The target was a bacterial anti-sigma factor antagonist, a type of protein that helps regulate transcription.

Target sequence: MFEIDFGEDGVIVVVGRLDAAEADRAQAFLDEVPGACVLDMQKLEYISSAGLGVLLKTHKRLTAVGSGLKMIKVSSHINDIFKYSGFDRLFEIETADD

The site was largely helical, spanning target residues Glu45 to Lys60 and Ser76 to Leu90. It offered nonpolar and aromatic side chains (Leu52, Leu56, Ile81, Tyr84, Phe87, Leu90) alongside polar and charged ones (Ser48, Ser49, His77, Asp80, Arg89). The starting design was an 87-residue minibinder that faced this site with helix 1, helix 3 and a loop.

Starting sequence: SRKRRRLAADLLDILSFIIEAVENGSIEVYKDLGVSDDLMRQMKEVKRETQELLEKNLPIPQEQIEKFKAVFADVVELLIEAMKNSQ

Here is the predicted structure of the unmutated complex.
């Protein structure tokens, strides 16, 4: 179960499980976003390494044109995954708990 | 704890996928990453140890989480270097 679509104010809402089965669909959606890209991660329950690959490829494309990938409303669990996998060194991350 | 167990399971899934992607070249981001034989051996050992703890329903010590951090740090360094070669 996975959904990705635009929400309010041009923010992209990501829902459910971003895994190997959904990676190509997520990549196809994100490839169409030409500039600054903000992902709302509030309803993201899981991300696999294939999902992280989608984020890395998207981030690489955006930084090449002076933009970048930002993730907001990241849950404590997903944030722990980023911290322990070291991907917090690569991405701009804002947690849900402020 | 339940939180640590959940984290270990998720990190195990990520580590297992990276190992397969590096060995098979199936995922572009991980293809040709330059993972040394020694790093691959360390990754597989962490994988094996964690799988056994989960399968036997044994506690996950914090030391095991730190082993994930160590091997992931090496992988992330390779990823950062690979991203520097972007246009």
């Amino acid at each position: 179960m996975f959904e990705i679509d635009f929400g309010e104010d041009g923010v992209i809402v990501v829902v459910g499980r971003l895994d190997a089965a959904e990676a190509d669909r997520a990549q196809a959606f994100l490839d169409e976003v030409p500039g600054a890209c903000v992902l709302d991660m509030q309803k993201l329950e899981y991300i696999s390494s294939a999902g992280l690959g989608v984020l890395l490829k998207t981030h690489k494309r955006l930084t090449a044109v002076g933009s970048g990938l930002k993730m907001i409303k990241v849950s404590s669990h997903i944030n722990d995954i980023f911290k322990y996998s070291g991907f917090d060194r690569l991405f701009e991350i804002e947690t849900a708990d402020d | 704890s339940r939180k640590r167990r959940r984290l270990a399971a998720d990190l195990l899934d990520i580590l297992s996928f990276i190992i397969e992607a590096v060995e098979n070249g199936s995922i572009e981001v991980y293809k040709d990453l330059g993972v040394s034989d020694d790093l691959m051996r360390q990754m597989k050992e962490v994988k094996r140890e964690t799988q056994e703890l989960l399968e036997k329903n044994l506690p996950i010590p914090q030391e095991q989480i730190e082993k994930f951090k160590a091997v992931f740090a090496d992988v992330v360094e390779l990823l950062i270097e690979a991203m520097k070669n972007s246009q």

All structures and binding outcomes here were computer predictions, not measurements. Each candidate was built from and compared with the baseline, the best design at that point, and its changes were carried forward only if it became the new baseline.

## Candidate 1: R6E and I14L

In binder helix 1, Arg6 lay against target His77, and Ile14 against target Ser49 and Leu52. The R6E/I14L variant was predicted to bind about as well as the baseline.

Glu6 had no lasting contact, and Leu14 kept only target Leu52. Binder Tyr30 lost its hydrogen bonds to target Ser49, while binder Val76 reached target Arg89. These shifts apparently had little net cost.

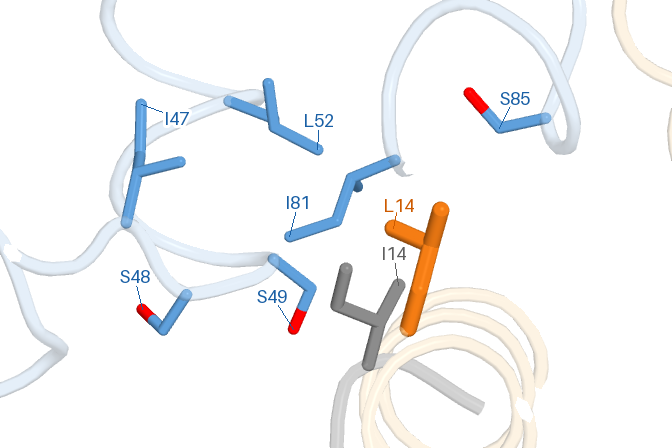
I14L near target Ser49, Leu52 and Ile81, with the old side chain gray, the new one orange and target residues blue. Throughout, dashed lines are the polar contacts of just the one model drawn; the description keeps to bonds found in a majority of the models.

## Candidate 2: R2E and I65L

Binder Arg2, in helix 1, had no stable contact, while Ile65, in helix 3, rested on target Tyr84. The predicted outcome for target engagement was an improvement, and this became the baseline.

Glu2 stayed off the target and Leu65 stayed on Tyr84, which gained a hydrogen bond from binder Gln62. Binder Leu7 and Val76 added target Ile81 and Leu90, respectively. Leucine's different branching may have seated helix 3 better, although neither change was tested alone.

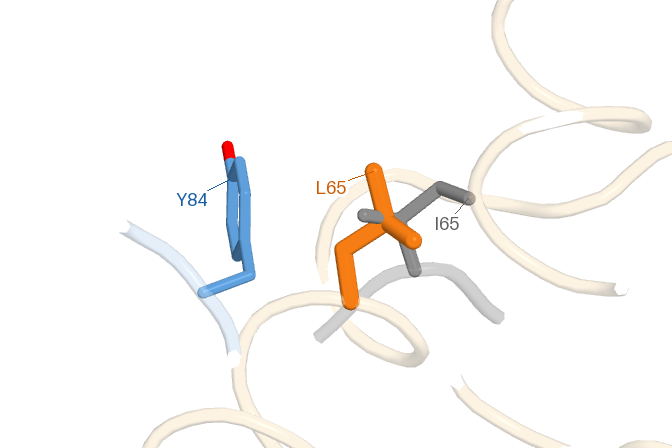
I65L beside target Tyr84.

## Candidate 3: L7A and L79K

Binder Leu7, in helix 1, touched target Asp80, Ile81 and Tyr84; Leu79, in binder helix 3, touched target Leu56 and Phe87. With L7A and L79K, the modelled complex seemed far more loosely bound.

The binder could not be placed reliably, so no new contacts could be read. Shrinking one leucine and putting a charge against nonpolar residues probably undermined both helices at once.

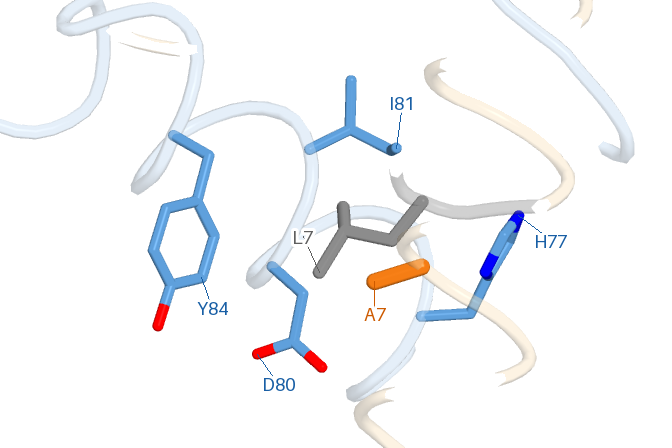
L7A with target His77, Asp80, Ile81 and Tyr84.

## Candidate 4: F17M and M83A

Phe17, in binder helix 1, covered target Ser49 and Ala50, and Met83, in binder helix 3, met target His59 and Lys60. The variant's predicted grip was about as tight as before.

Met17 kept only target Ser49, Ala83 made no regular contact, and binder Arg6 gained a hydrogen bond to target His77. Neither original side chain appeared essential.

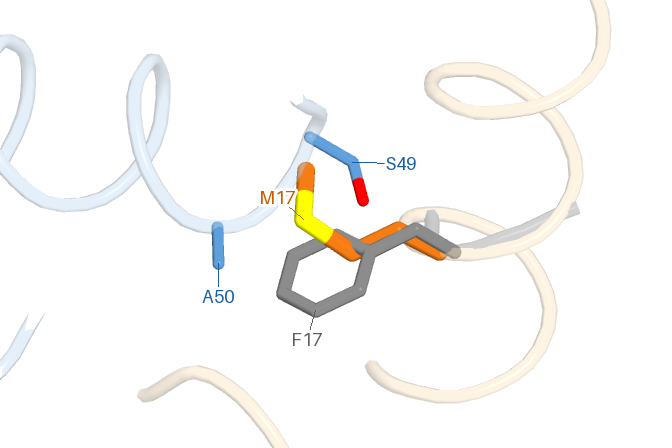
F17M beside target Ser49 and Ala50.

## Candidate 5: L7S and E66V

Binder Leu7 sat against target Asp80, Ile81 and Tyr84, while Glu66, in binder helix 3, only grazed that tyrosine. Against the target, L7S and E66V made for a worse predicted binder.

Ser7 just brushed target Tyr84, and Val66 had no stable partner. Binder Gln62 lost its hydrogen bond, and binder Met83 left target Lys60. A small polar serine probably could not replace leucine's nonpolar bulk, though E66V may have contributed.

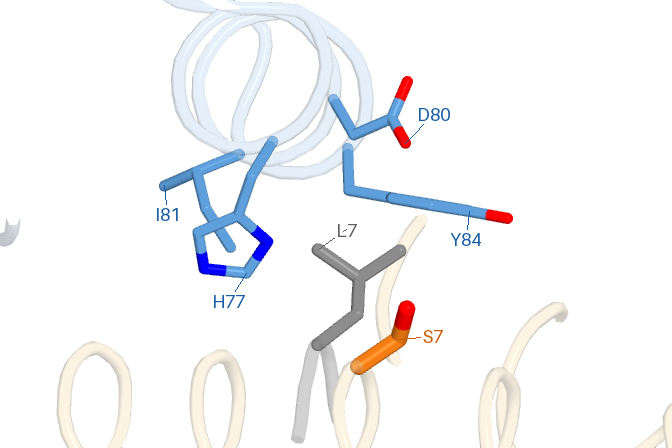
L7S facing target His77, Asp80, Ile81 and Tyr84.

## Candidate 6: I14V and F72W

Binder Ile14 contacted target Ser49 and Leu52, and Phe72, in binder helix 3, lay over target Ser85. Following I14V and F72W, the design was predicted to bind more weakly.

Val14 retained only target Leu52, whereas Trp72 spanned target Ser85 and Phe87. Helix 3 gained contacts with target Arg89 and Leu90, but binder Phe17 and Val29 lost target Ala50 and Leu56, respectively. A smaller residue on one helix and a larger one on the other may have tilted the binder.

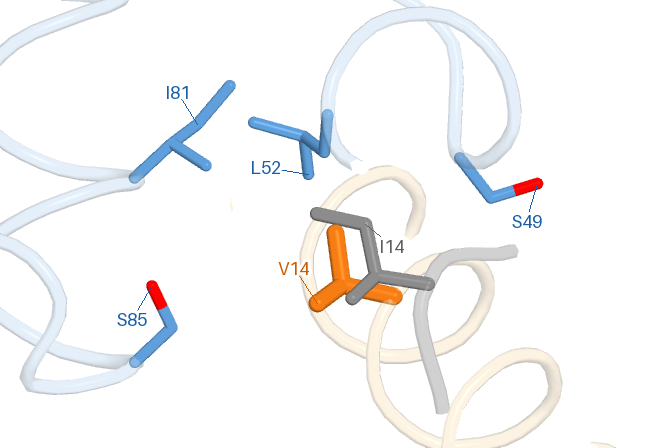
I14V among target Ser49, Leu52, Ile81 and Ser85.

## Candidate 7: Q62L and S86Q

In binder helix 3, Gln62 hydrogen-bonded to target Tyr84, and Ser86 skimmed target Lys60. This variant was expected to bind about the same as the baseline.

Leu62 hardly reached the tyrosine, while Gln86 leaned on the lysine and hydrogen-bonded to it. The gain may have offset the loss, or neither bond mattered much.

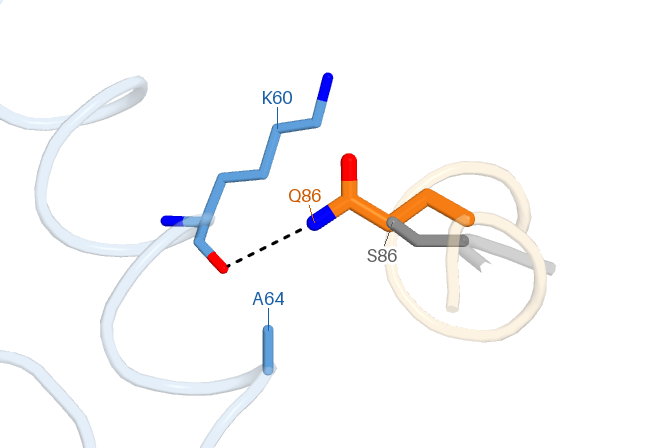
S86Q near target Lys60 and Ala64.

## Candidate 8: L7Y and L65A

Binder Leu7 and Leu65 both touched target Tyr84, with Leu7 also meeting target Asp80 and Ile81. The computed outcome of L7Y and L65A was a loss of engagement.

Tyr7 kept those partners, added target His77 and hydrogen-bonded to Asp80. However, binder Ala65 no longer reached target Tyr84, and binder Leu11 and Gln62 lost their hold on it. Looser packing around that ring, from either change, probably outweighed the additions.

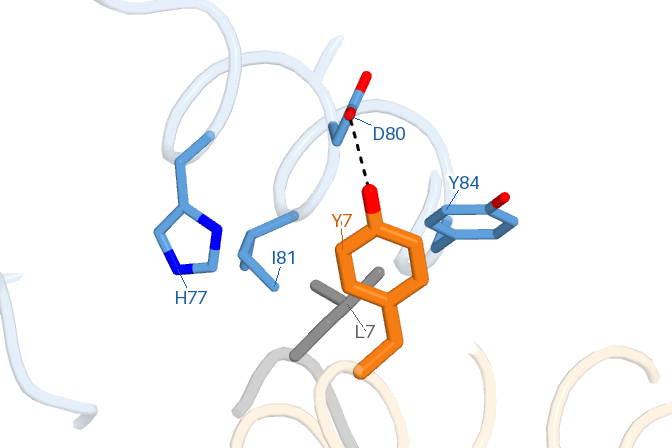
L7Y with target His77, Asp80, Ile81 and Tyr84.

## Candidate 9: E66G and F68L

Glu66 and Phe68, in binder helix 3, each made only glancing contact with target Tyr84. With E66G and F68L, the modelled complex seemed about as tightly bound.

Neither new residue held a contact. Elsewhere, contacts were gained with target His77, Lys60 and Arg89, and binder Ile14 left target Ser49. Both changed positions appeared peripheral.

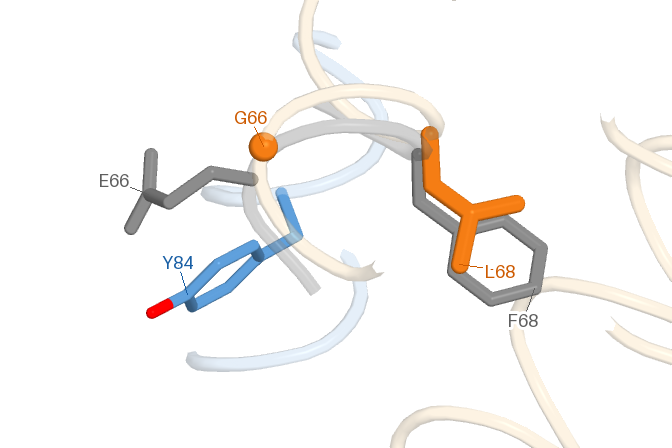
F68L and E66G near target Tyr84.

## Candidate 10: K69Y and F72Y

In binder helix 3, Lys69 lay along target Tyr84 and Phe72 over target Ser85. The K69Y/F72Y variant's predicted grip was looser than before.

Both tyrosines kept the same partners, and binder Ser86 gained target Lys60, so the contacts did not explain the loss.

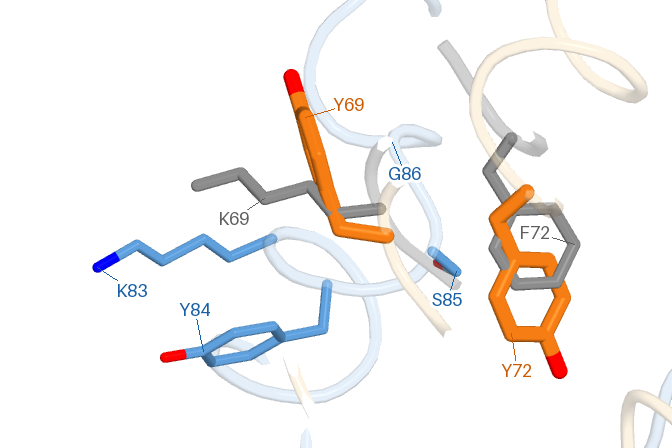
K69Y and F72Y beside target Lys83, Tyr84, Ser85 and Gly86.

## Candidate 11: F68M and L79W

Binder Phe68 lightly brushed target Tyr84, and binder Leu79 rested on target Leu56 and Phe87. In the prediction, F68M and L79W made for an essentially unchanged binder.

Met68 had no lasting contact, and Trp79 kept both of the leucine's partners. Position 79 apparently had room for a larger hydrophobic side chain.

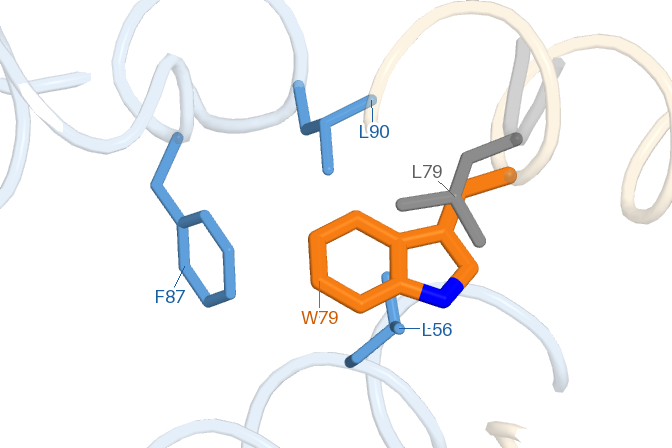
L79W among target Leu56, Phe87 and Leu90.

## Candidate 12: F17E and A82D

Binder Phe17 covered target Ser49 and Ala50, while Ala82, in binder helix 3, had no regular partner. Following F17E and A82D, the design was predicted to bind far more strongly and became the baseline.

Glu17 hydrogen-bonded to the backbone and side chain of target Ser49, and Asp82 just reached target Lys60. Binder Arg6 gained a hydrogen bond to target His77, and binder Ile27 settled on target Ala50. A carboxylate can accept strong hydrogen bonds, unlike phenylalanine or methionine, which probably suited this polar spot. Attraction between Asp82 and the target lysine may also have helped.

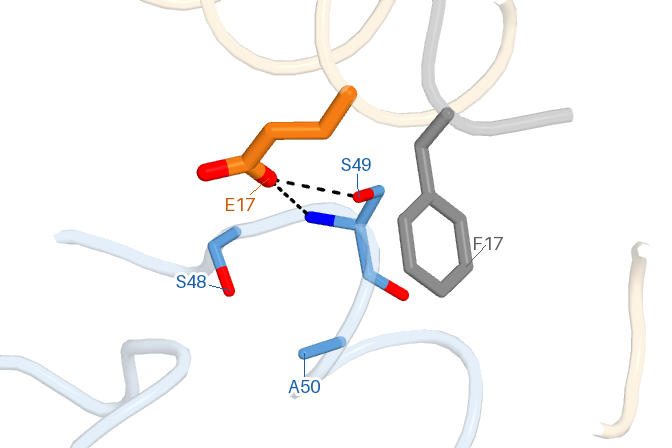
F17E beside target Ser48, Ser49 and Ala50.

## Candidate 13: E66K and V76E

In binder helix 3, Glu66 grazed target Tyr84, and Val76 nestled among target Gly86, Phe87, Arg89 and Leu90. The predicted outcome of E66K and V76E was a large loss of engagement.

Lys66 made no stable contact. Glu76 formed a salt bridge with target Arg89 but lost Phe87 and Leu90, and binder Glu77 lost its own bridge to that arginine. Some contacts with target Ser49 also disappeared. The likely cost was a charge in a largely nonpolar hollow, with one salt bridge merely replacing another.

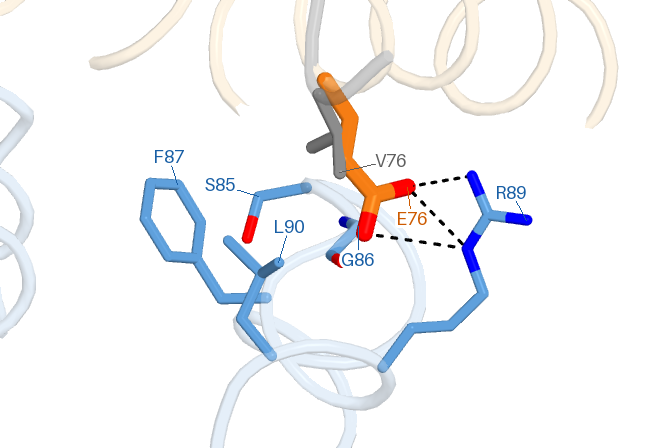
V76E among target Gly86, Phe87, Arg89 and Leu90.

## Candidate 14: I18M and E77D

Ile18, in binder helix 1, touched target Ser49, and Glu77, in binder helix 3, formed a salt bridge with target Arg89. The variant's computed grip was tighter than before, and it became the baseline.

Met18 and Asp77 kept those interactions. Binder Ile14 traded target Leu52 for Tyr46 and hydrogen-bonded through its backbone to target Ser49. Binder Glu17 moved a hydrogen bond from the side chain of target Ser49 to Ser48. The flexible methionine, the shorter aspartate or both may have let helix 1 settle better.

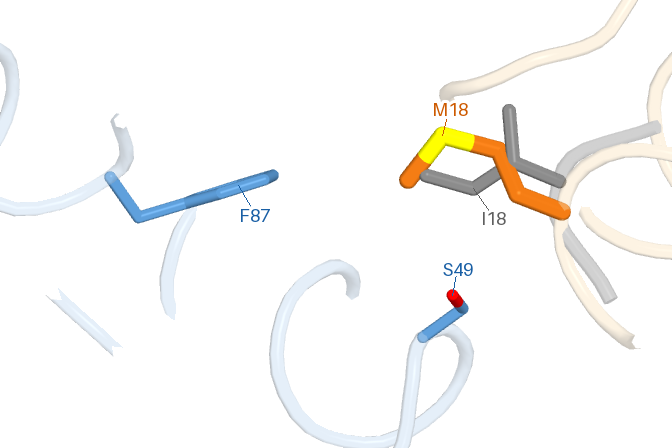
I18M near target Ser49 and Phe87.

## Candidate 15: L7S and M18L

Binder Leu7 now contacted target His77, Asp80, Ile81 and Tyr84, and binder Met18 lay on target Ser49. With L7S and M18L, the modelled complex seemed more loosely bound.

Both new residues made only faint contacts, and binder Ile14 lost target Tyr46, although binder Leu11 and Val29 found new partners. This second decline with L7S suggested that the leucine mattered, though M18L could have shared the blame.

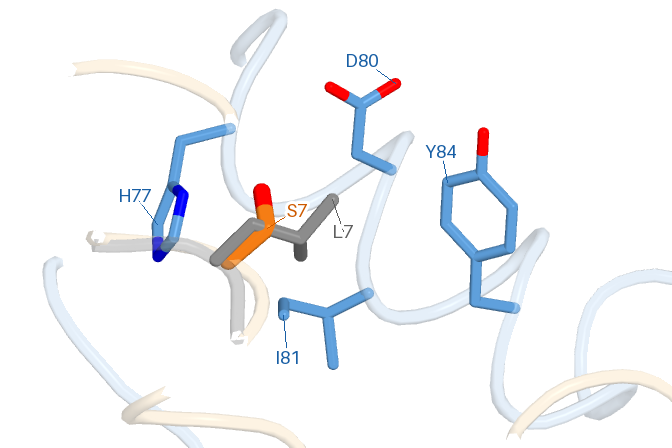
L7S opposite target His77, Asp80, Ile81 and Tyr84.

## Candidate 16: F72V and A73L

In binder helix 3, Phe72 covered target Ser85, and the Ala73 backbone hydrogen-bonded to target Arg89. The F72V/A73L variant's predicted grip was far looser than before.

Val72 still touched the serine, and Leu73 met target Gly86 and Arg89 without the hydrogen bond. Binder Ile14 and Met18 lost packing against target Ser49, and binder Tyr30 left target Phe87. Removing the ring while adding bulk next door may have shifted the whole binder.

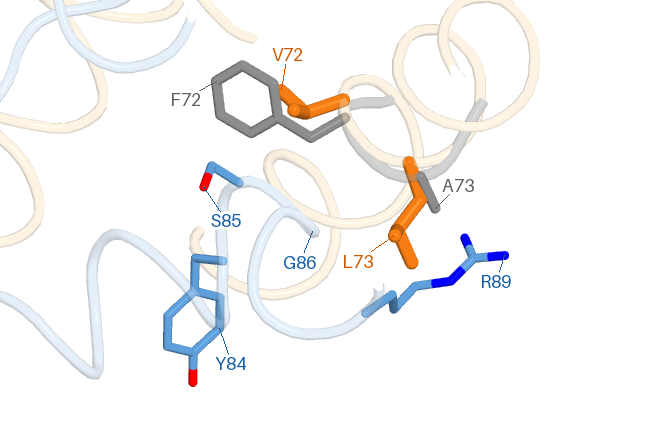
F72V and A73L beside target Tyr84, Ser85, Gly86 and Arg89.

## Candidate 17: V76L and I80D

In binder helix 3, Val76 sat among target Gly86, Phe87, Arg89 and Leu90, and binder Ile80 also touched that leucine. V76L and I80D made for a worse binder in the prediction.

Leu76 kept only target Gly86 and Phe87, and the binder's new Asp80 had no lasting contact. Binder Tyr30 and Leu79 both left target Phe87. Poorer coverage of this nonpolar patch was the likely cause.

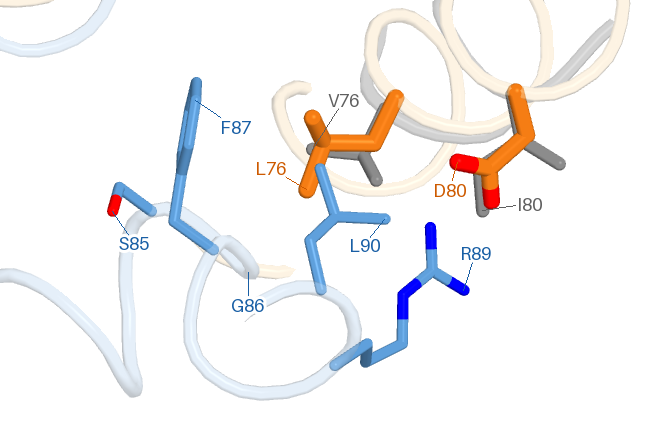
V76L and I80D near target Gly86, Phe87, Arg89 and Leu90.

## Candidate 18: R6E and E66M

Binder Arg6 lay against target His77 and hydrogen-bonded to it and to the backbone of target Glu45; binder Glu66 skimmed target Tyr84. Following R6E and E66M, the design was predicted to bind about as strongly as before.

Glu6 stayed against the histidine without either hydrogen bond, and Met66 still only grazed the tyrosine. As in candidate 1, the arginine appeared dispensable.

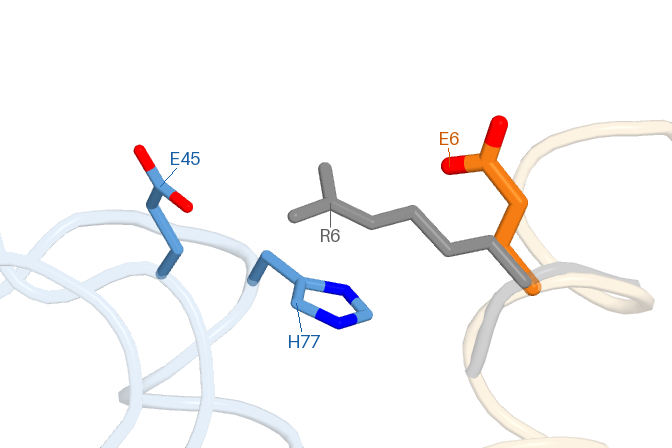
R6E near target Glu45 and His77.

## The overall best design

Candidate 14 ranked highest and was predicted to bind far better than the start. It carried R2E, F17E, I18M, I65L, E77D and A82D.

Final sequence: SEKRRRLAADLLDILSEMIEAVENGSIEVYKDLGVSDDLMRQMKEVKRETQELLEKNLPIPQEQLEKFKAVFADVVDLLIEDMKNSQ

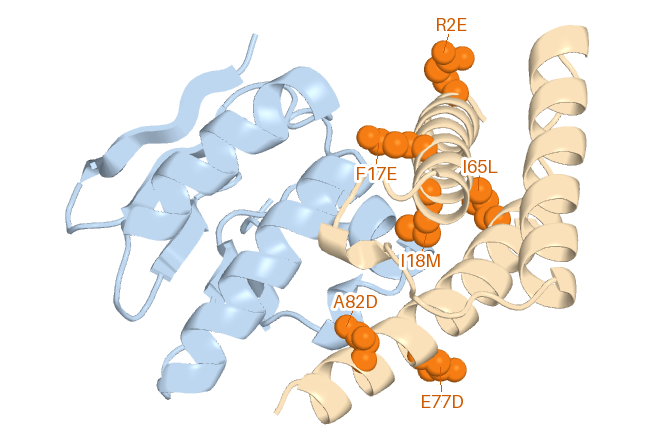
The final complex, with the target pale blue, the binder pale orange and side chains that differ from the start as orange spheres.

## What the predictions favored

Because changes came in pairs, these preferences were inferred. The predictions favored well-fitted nonpolar side chains on the binder: Leu7 and Leu65 around target Tyr84, Phe72 over target Ser85 with a small residue beside it at 73, and Val76, Leu79 and Ile80 on the target's Leu56, Phe87 and Leu90 patch. At target Ser48 and Ser49, they favored a hydrogen-bond acceptor, binder Glu17, with Met18 alongside. An acidic residue at binder position 77 suited target Arg89.

Binder positions 6, 66, 68 and 83 tolerated substitution, and 79 accepted tryptophan. The changes to avoid were those that accompanied weaker predicted binding, chiefly shrinking binder Leu7 or Leu65, replacing Phe72, and putting charge at positions 76, 79 or 80, even where it offered a new salt bridge.